The starting design was an antibody Fv that sat mainly against the surface loops of its target, a deaminase. All structures and binding effects described here came from computation, not experiment.

Target sequence: MLKIVSTNQAPQAIGPYSQAICVNGMVYTSGQIGLTPSGEMVQGIEAQTRQVLENLKAILKNAGSGFDKVVKTTIFLSDMDNFGIVNGIYAEFFGEHKPARSTVAVKSLPKEALVEIECIALSN

Starting design: VH: QVQLVQSGAEVKKPGSSVKVSCKASGYKYIIDLTSWVRQAPGQGLEYLGYIDWWEEAANYNDKFKGRVTITADKSTSTAYMELSSLRSEDTAVYYCARNSIKKEDFGLDVWGQGTMVTVSS VL: DVVMTQSPLSLPVTLGQPASISCRSSQSLLDSNGNNLLYWFQQRPGQSPRRLIYKASNRDSGVPDRFSGSGSGTDFTLKISRVEAEDVGVYYCMQAFQTPYTFGQGTKLEIK

Backbone model:
């Protein structure tokens, strides 16, 4: 049975997708970009990375999960030169927990975002 | 010069539909939203919903859900708002407005000239 | 929906005198980044609305410095330090904290 995750504490999913899906004790989030819950794109790689992680935090919390339960992250960058900044902020949010991770650079991201991150996590 | 140019005034009978166009120019509309707002004569402003150009998906005020359809055509840079099952209380000026995702432009900073829709039996 | 309440609804004012318009929201408009998502619009007779103030206190380009916005959370104010004849119109506050965006009822400013 699929459970749709939806929270007002992250950007509304208005396209053909959900913020996250829960199934078989797992949470699968959509990739998050640097939009605030009200829909404003924050400016710059540092601000966007923080906003992405705050969005994921809200989605995971709503799903009965948290960063300490994340098993996999995937990081999409518009430019690999941003990796150091993104990695530093990522480390602040995950603390001592170290999920499996992929990081790739892509030609472009939705709405000209600089970073996108998705998570797979255990749910309660 | 950011511009939103709307289609001309319409006179409609109750029960029919109206479709108002809004052509965007002078900015990168593809990453933004276009919102629709109406104003009945002598009344205030009422939000109808928006179209996300990137997703080609709309979000609606629940008050109008089921009667309003908002769409976009990227090839002509034109957004549309269609209101069905018209009643006399739908008589209003209908506006489109830019809702940019950029910081200072966020929050309906540019408006179209308005389209008067008159519903008369 | 977030309810926006303006007062006064009618504001007759003598030329050259100050004017003040209040806007109250049914919930806080302060987001996690410290922005108050409250906007002020002017609608002159026969015209489309024009944005004056974004995020409670920031004046848009081309808006005279006699207009100022203030407030935070649920209570906001638009002030005109010296009303001019061209300021006649209806003023609206709007929240963009969540959809649907909602407006105050409007304040009609008139020269008496």
């Amino acid at each position: 049975m699929l459970k749709i995750v939806s929270t007002n504490q992250a950007p509304q999913a208005i396209g053909p997708y959900s913020q996250a899906i829960c199934v078989n004790g797992m949470v699968y989030t959509s990739g998050q970009i640097g939009l605030t819950p009200s829909g404003e794109m924050v400016q710059g790689i540092e601000a966007q990375t923080r906003q992405v992680l705050e969005n994921l935090k809200a989605i995971l919390k709503n799903a009965g999960s948290g960063f300490d339960k994340v098993v996999k992250t995937t990081i999409f960058l518009s430019d690999m030169d941003n990796f150091g900044i993104v990695n530093g902020i990522y480390a602040e949010f995950f603390g001592e927990h170290k999920p499996a991770r992929s990081t790739v650079a892509v030609k472009s991201l939705p709405k000209e975002a600089l970073v996108e991150i998705e998570c797979i996590a255990l749910s309660n | 010069q950011v511009q939103l140019v709307q289609s001309g005034a319409e006179v409609k009978k109750p029960g029919s539909s109206v479709k108002v166009s809004c052509k965007a120019s002078g900015y990168k509309y593809i990453i933004d939203l276009t919102s629709w707002v109406r104003q009945a004569p002598g009344q205030g402003l009422e939000y109808l919903g928006y179209i996300d150009w990137w997703e080609e998906a709309a979000n609606y005020n629940d008050k109008f859900k089921g009667r309003v359809t908002i769409t976009a055509d990227k090839s002509t840079s034109t957004a549309y708002m269609e209101l069905s099952s018209l009643r006399s209380e739908d008589t209003a000026v209908y506006y489109c407005a830019r809702n940019s995702i950029k910081k200072e432009d966020f929050g309906l900073d540019v408006w179209g000239q308005g389209t008067m829709v008159t519903v008369s039996s | 929906d977030v309810v926006m309440t303006q007062s006064p609804l009618s504001l007759p004012v003598t030329l050259g005198q100050p004017a003040s318009i209040s806007c109250r929201s049914s919930q806080s408009l302060l987001d996690s980044n410290g922005n108050n998502l409250l906007y002020w619009f002017q609608q002159r007779p026969g015209q489309s609305p024009r944005r004056l103030i974004y995020k409670a206190s920031n004046r848009d380009s081309g808006v005279p410095d006699r207009f100022s916005g203030s407030g935070s959370g649920t209570d906001f104010t638009l002030k005109i330090s010296r009303v001019e004849a061209e300021d006649v119109g209806v003023y609206y506050c709007m929240q963009a904290f969540q959809t649907p965006y909602t407006f105050g009822q409007g304040t009609k400013l008139e020269i008496k």

Binder residues carry H: or L: for the heavy or light chain, target residues have no prefix, and numbering runs sequentially along each chain.

H:Lys28, H:Ile31, H:Asp52 and H:Trp54 gathered around the target loop from Pro110 to Glu112. H:Ile101, H:Phe106 and L:Lys55 met the stretch from Ser38 to Met41. H:Tyr50 and H:Asn59 rested on Ile14, while L:Asn33 reached Gln51 in a helix. Each trial edited the best design so far, called the parent.

Trial 1 put phenylalanine in place of H:Lys103, which grazed Glu40 and Gln43, and methionine in place of H:Phe106, which lay against Ser38, Gly39 and Glu40. Engineered into the parent, the pair was predicted to loosen binding greatly. No reliable pose emerged, though a flexible methionine may have been a poor substitute for a flat ring.

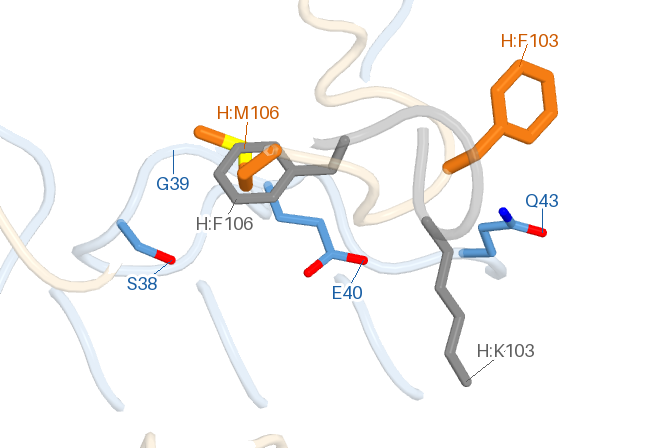
H:Phe103 and H:Met106 overlaid on the parent's pose near Ser38, Gly39, Glu40 and Gln43, with old side chains gray, new ones orange and target residues blue. In every panel, a dashed line is a polar contact in that particular model; the text goes by what most predictions agree on, which may be fewer bonds.

Trial 2 tried histidine in place of H:Tyr50, which rested on Ile14, and lysine in place of L:Tyr101, which brushed Ser38. Swapped in, these edits severely impaired modelled binding. The complex could not be placed with confidence, leaving the cause open.

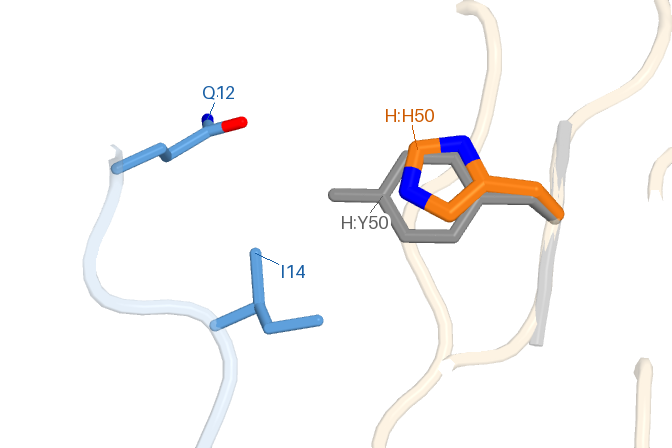
Histidine in place of H:Tyr50, overlaid on the parent's pose near Gln12 and Ile14.

Trial 3 set aspartate in place of H:Glu55, which skimmed Gly15, Pro16 and Tyr17, and serine in place of H:Phe106, the ring against Ser38 through Glu40. This binder was expected to stick far worse than the parent. Its pose was uncertain, but little serine plausibly gave up the ring's packing.

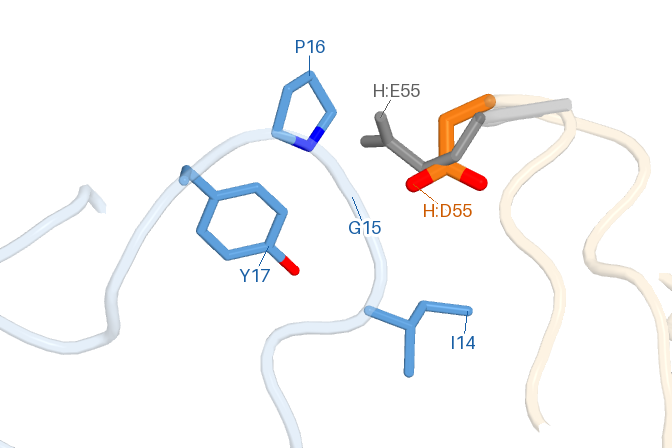
Aspartate in place of H:Glu55, overlaid on the parent's pose beside Ile14 through Tyr17.

Trial 4 used leucine in place of H:Tyr50, on Ile14, and histidine in place of L:Asn33, which hydrogen-bonded to Gln51. Built into the parent, the edits tightened predicted binding, and both were carried forward. L:His33 kept the hydrogen bond, H:Leu50 only grazed Ile14, and H:Ile101 gained packing against Leu35. That added hydrophobic contact may have helped, though neither edit could be credited alone.

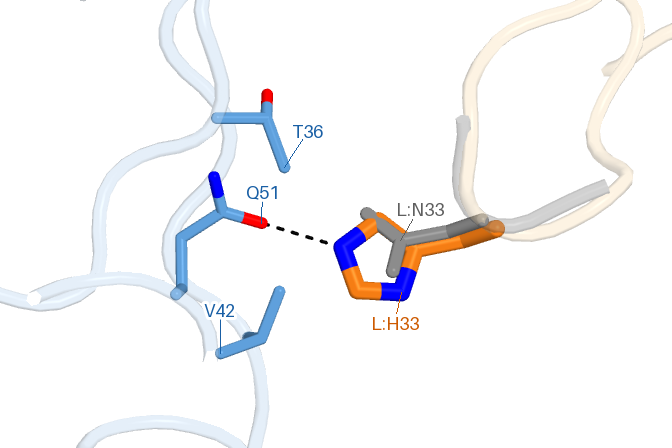
Histidine in place of L:Asn33, with Thr36, Val42 and Gln51.

Trial 5 put arginine in place of H:Ile31, which pressed against Lys111 and Glu112, and leucine in place of H:Ile101, which contacted Leu35 and Met41 and shared a backbone hydrogen bond with the latter. The swap sharply impaired computed binding. No dependable pose remained. Arginine might have repelled Lys111, or leucine's different branching might have fitted poorly.

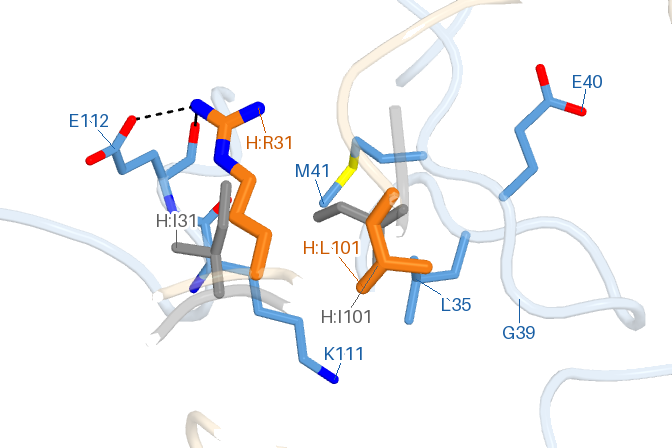
H:Arg31 and H:Leu101, with Leu35, Met41, Lys111 and Glu112.

Trial 6 introduced glutamine in place of H:Leu33, lightly touching Lys111, and histidine in place of H:Lys103, lightly touching Glu40 and Gln43. The binder bearing both was predicted to stick better and became the parent. H:Gln33 brushed Ile14 and Lys111, and H:His103 brushed Glu40. Such faint contacts did not explain the gain.

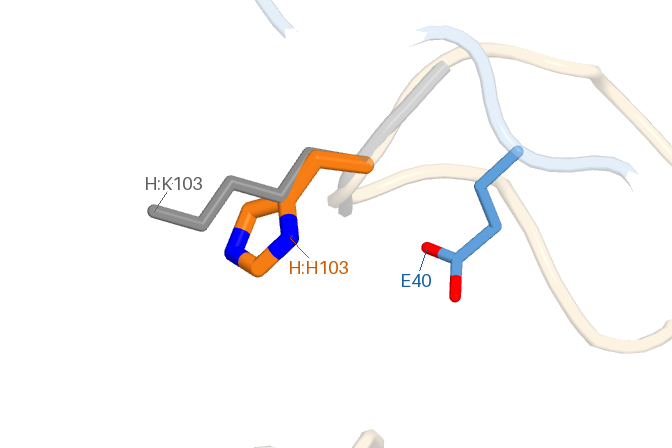
Histidine in place of H:Lys103, beside Glu40.

Trial 7 tested proline in place of H:Gln33, at the edge of Ile14 and Lys111, and isoleucine in place of H:Leu50, which grazed Ile14. Together they loosened modelled binding greatly. H:Pro33 skimmed Lys111 and H:Ile50 skimmed Ile14. Lys111 gained a backbone hydrogen bond with H:Ile31 and packing from H:Ile101, but lost its packing against H:Trp54. Rigid proline may have reshaped the binder around that lysine.

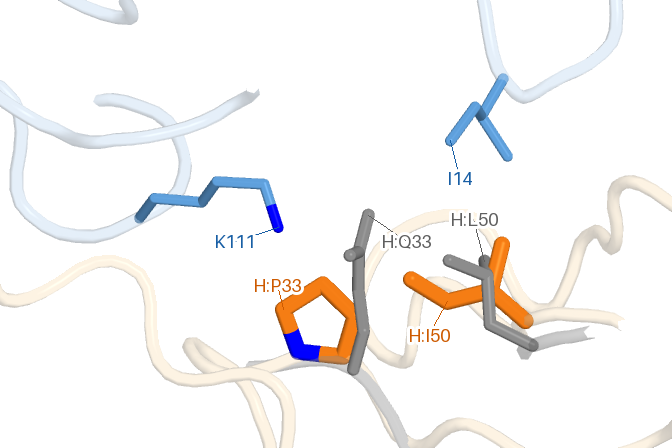
H:Pro33 and H:Ile50, with Ile14 and Lys111.

Trial 8 set phenylalanine in place of H:Leu50, just touching Ile14, and arginine in place of H:Asp52, which formed a salt bridge with Lys111. Swapped into the parent, they badly impaired predicted binding. There was no trustworthy pose, but turning Lys111's negative partner positive was a likely cost.

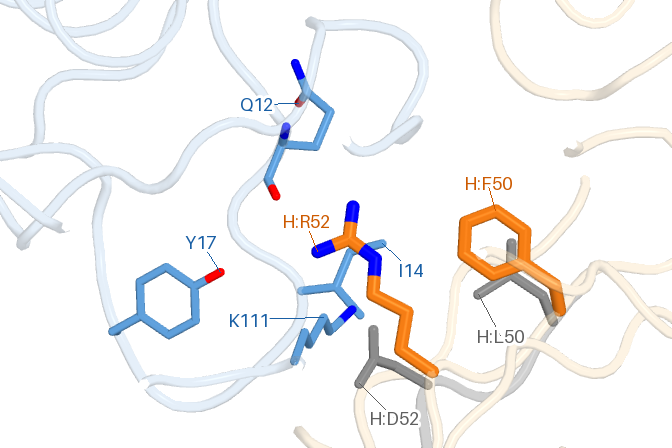
H:Phe50 and H:Arg52 overlaid on the parent's pose, with Gln12, Ile14, Tyr17 and Lys111.

Trial 9 put alanine in place of H:Glu55, by then resting on Gly15, and phenylalanine in place of L:Leu37, which brushed Ser38 and Glu40. This binder was computed to stick far worse. L:Phe37 packed against both those residues, H:His103 gained a hydrogen bond to Glu40, and H:Ala55 grazed Ile14. However, Glu112 lost its salt bridge to H:Lys28 and its packing with H:Lys28 and H:Ile31. Gains on one target loop apparently could not repay losses on another.

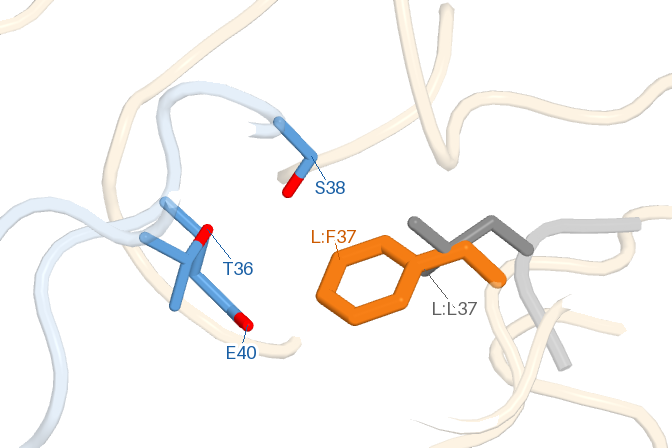
Phenylalanine in place of L:Leu37, with Thr36, Ser38 and Glu40.

Trial 10 used asparagine in place of H:Asp52, the partner of Lys111, and leucine in place of H:Ile101, which lay on Leu35 and Met41. Engineered in, the edits were expected to loosen binding greatly. The pose was unresolved. Both preserved size, so the lost charge, the shifted branch or both probably mattered.

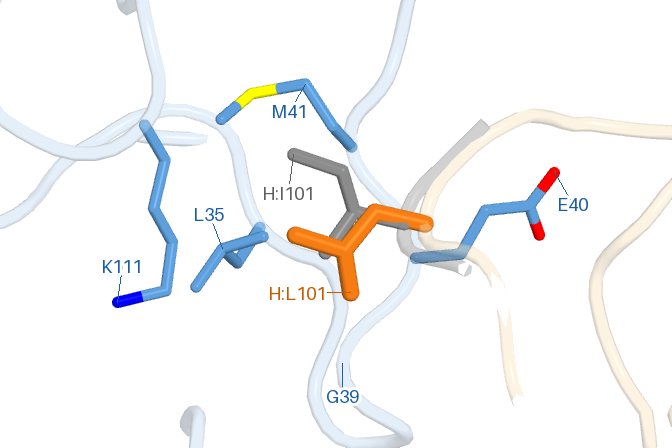
Leucine in place of H:Ile101, with Leu35, Gly39, Glu40, Met41 and Lys111.

Trial 11 tried tyrosine in place of H:Leu50, which skimmed Ile14, and tyrosine in place of L:Asp31, which sat near the similarly negative Glu40. The changes strongly impaired computed binding. L:Tyr31 settled against Thr36 and Pro37, H:Tyr50 only grazed Ile14, and H:Ile31 lost its packing on Glu112. Any relief of charge repulsion seemed outweighed, perhaps because the rings shifted the binder.

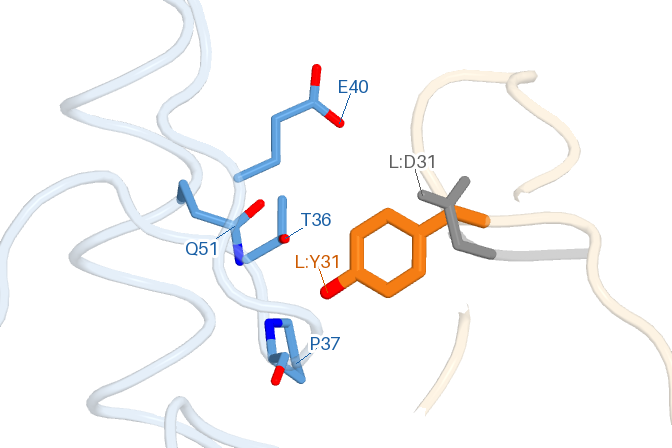
Tyrosine in place of L:Asp31, with Thr36, Pro37, Glu40 and Gln51.

Trial 12 introduced tyrosine in place of H:Trp54, which lay against Pro110 and Lys111, and arginine in place of L:Asp31, near Glu40. The resulting binder was predicted to stick far worse than the parent. It had no convincing pose. Arginine should in principle complement Glu40, so the smaller ring was a suspect, though an unproven one.

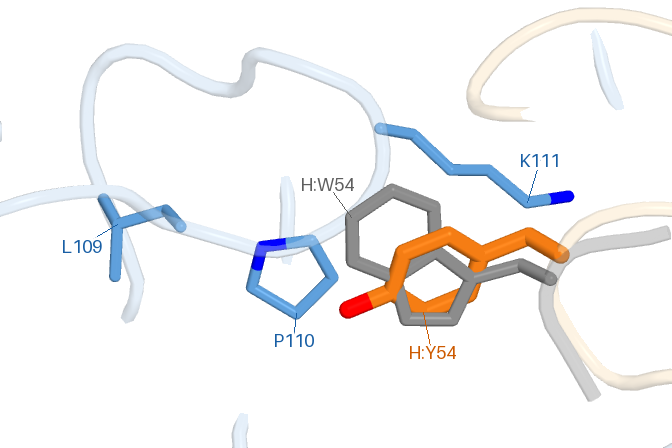
Tyrosine in place of H:Trp54, with Leu109, Pro110 and Lys111.

Trial 13 restored tyrosine in place of H:Leu50 and lysine in place of H:His103, which brushed Ile14 and Glu40 respectively. Built into the parent, these reversions loosened predicted binding. H:Tyr50 again packed against Ile14, and H:Lys103 grazed Glu40 and Gln43. The contacts offered no clear reason for the decline.

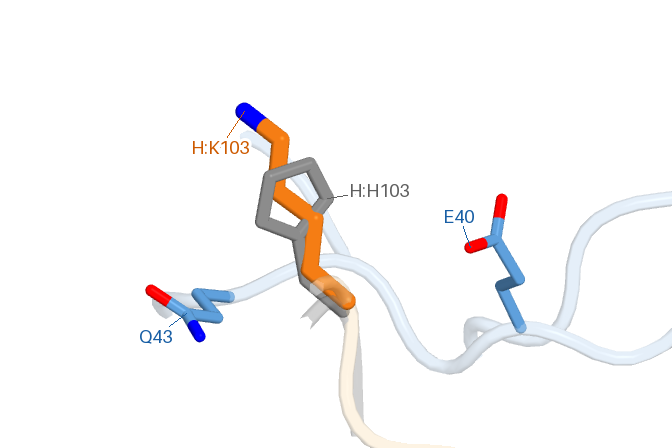
Lysine in place of H:His103, with Glu40 and Gln43.

Trial 14 put tyrosine in place of H:Gln33, lightly touching Ile14 and Lys111, and asparagine in place of L:His33, hydrogen-bonded to Gln51. Swapped in, they severely impaired modelled binding. L:Asn33 kept that bond and H:Tyr33 skimmed Leu35, Gly39 and Lys111, while H:Lys28 lost packing on Glu112. The bulky tyrosine may have nudged its own loop aside.

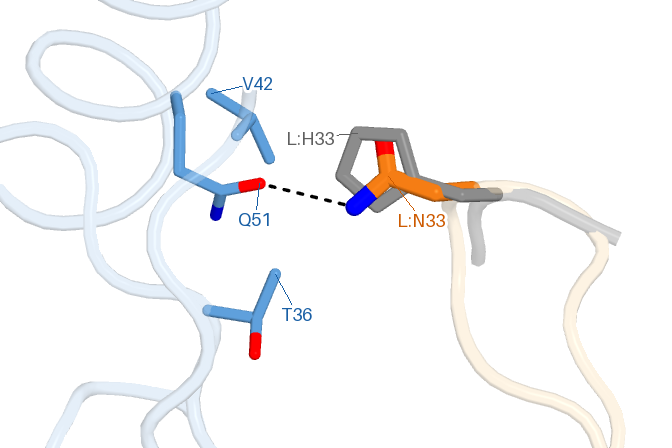
Asparagine in place of L:His33, with Thr36, Val42 and Gln51.

Trial 15 set aspartate in place of H:Glu55, on Gly15, and valine in place of H:Phe106, on Ser38 and Glu40. The binder bearing them was expected to stick far worse. No pose was reliable, but the shorter side chains may have fallen short of the target.

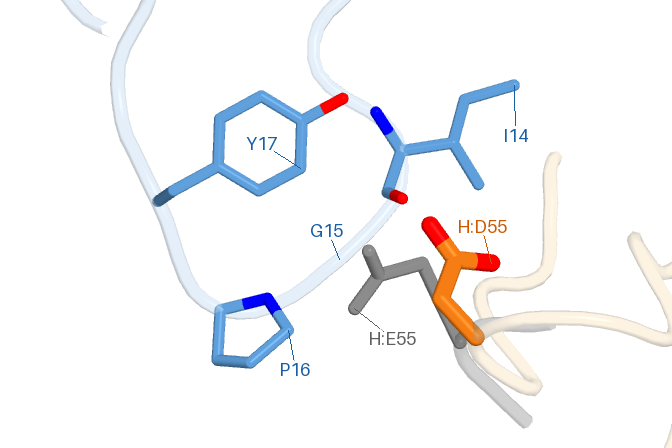
Aspartate in place of H:Glu55, overlaid on the parent's pose near Ile14, Gly15, Pro16 and Tyr17.

The best design was therefore the one from trial 6, carrying H:Gln33, H:Leu50, H:His103 and L:His33. It was predicted to bind far better than the start, with a confidently modelled interface.

Final design: VH: QVQLVQSGAEVKKPGSSVKVSCKASGYKYIIDQTSWVRQAPGQGLEYLGLIDWWEEAANYNDKFKGRVTITADKSTSTAYMELSSLRSEDTAVYYCARNSIKHEDFGLDVWGQGTMVTVSS VL: DVVMTQSPLSLPVTLGQPASISCRSSQSLLDSHGNNLLYWFQQRPGQSPRRLIYKASNRDSGVPDRFSGSGSGTDFTLKISRVEAEDVGVYYCMQAFQTPYTFGQGTKLEIK

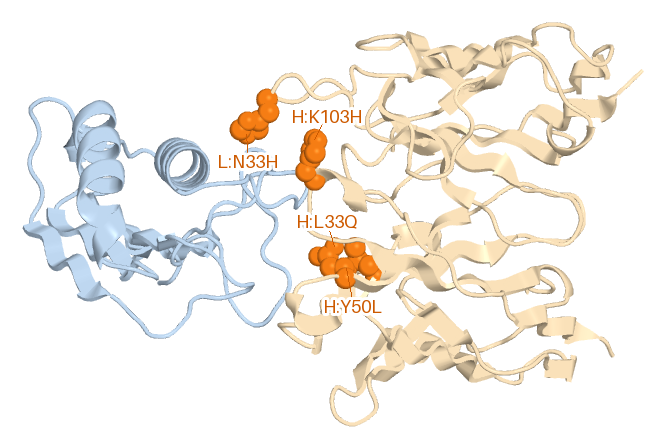
The whole final complex, with the target pale blue, the binder pale orange and side chains that differ from the start as orange spheres.

For this deaminase, the predictions favored holding two loops at once. The loop from Pro110 to Glu112 suited a positive H:Lys28 for Glu112, a negative H:Asp52 for Lys111, and hydrophobic packing from H:Ile31 and the broad ring of H:Trp54. The loop from Leu35 to Met41 suited a branched H:Ile101 with its backbone hydrogen bond, an aromatic H:Phe106, and a positive L:Lys55 for Glu40. Around them, H:Glu55 and H:Ala57 covered Gly15 and Ile14, and L:His33 gave Gln51 a hydrogen-bonding partner.

The predicted gains came from editing the margins of this core. Because edits came in pairs, blame on any one remained tentative, but the predictions disfavored designs that shrank the core aromatics, removed the charge facing Lys111, rebranched H:Ile101, or traded contact with Glu112 for new packing elsewhere.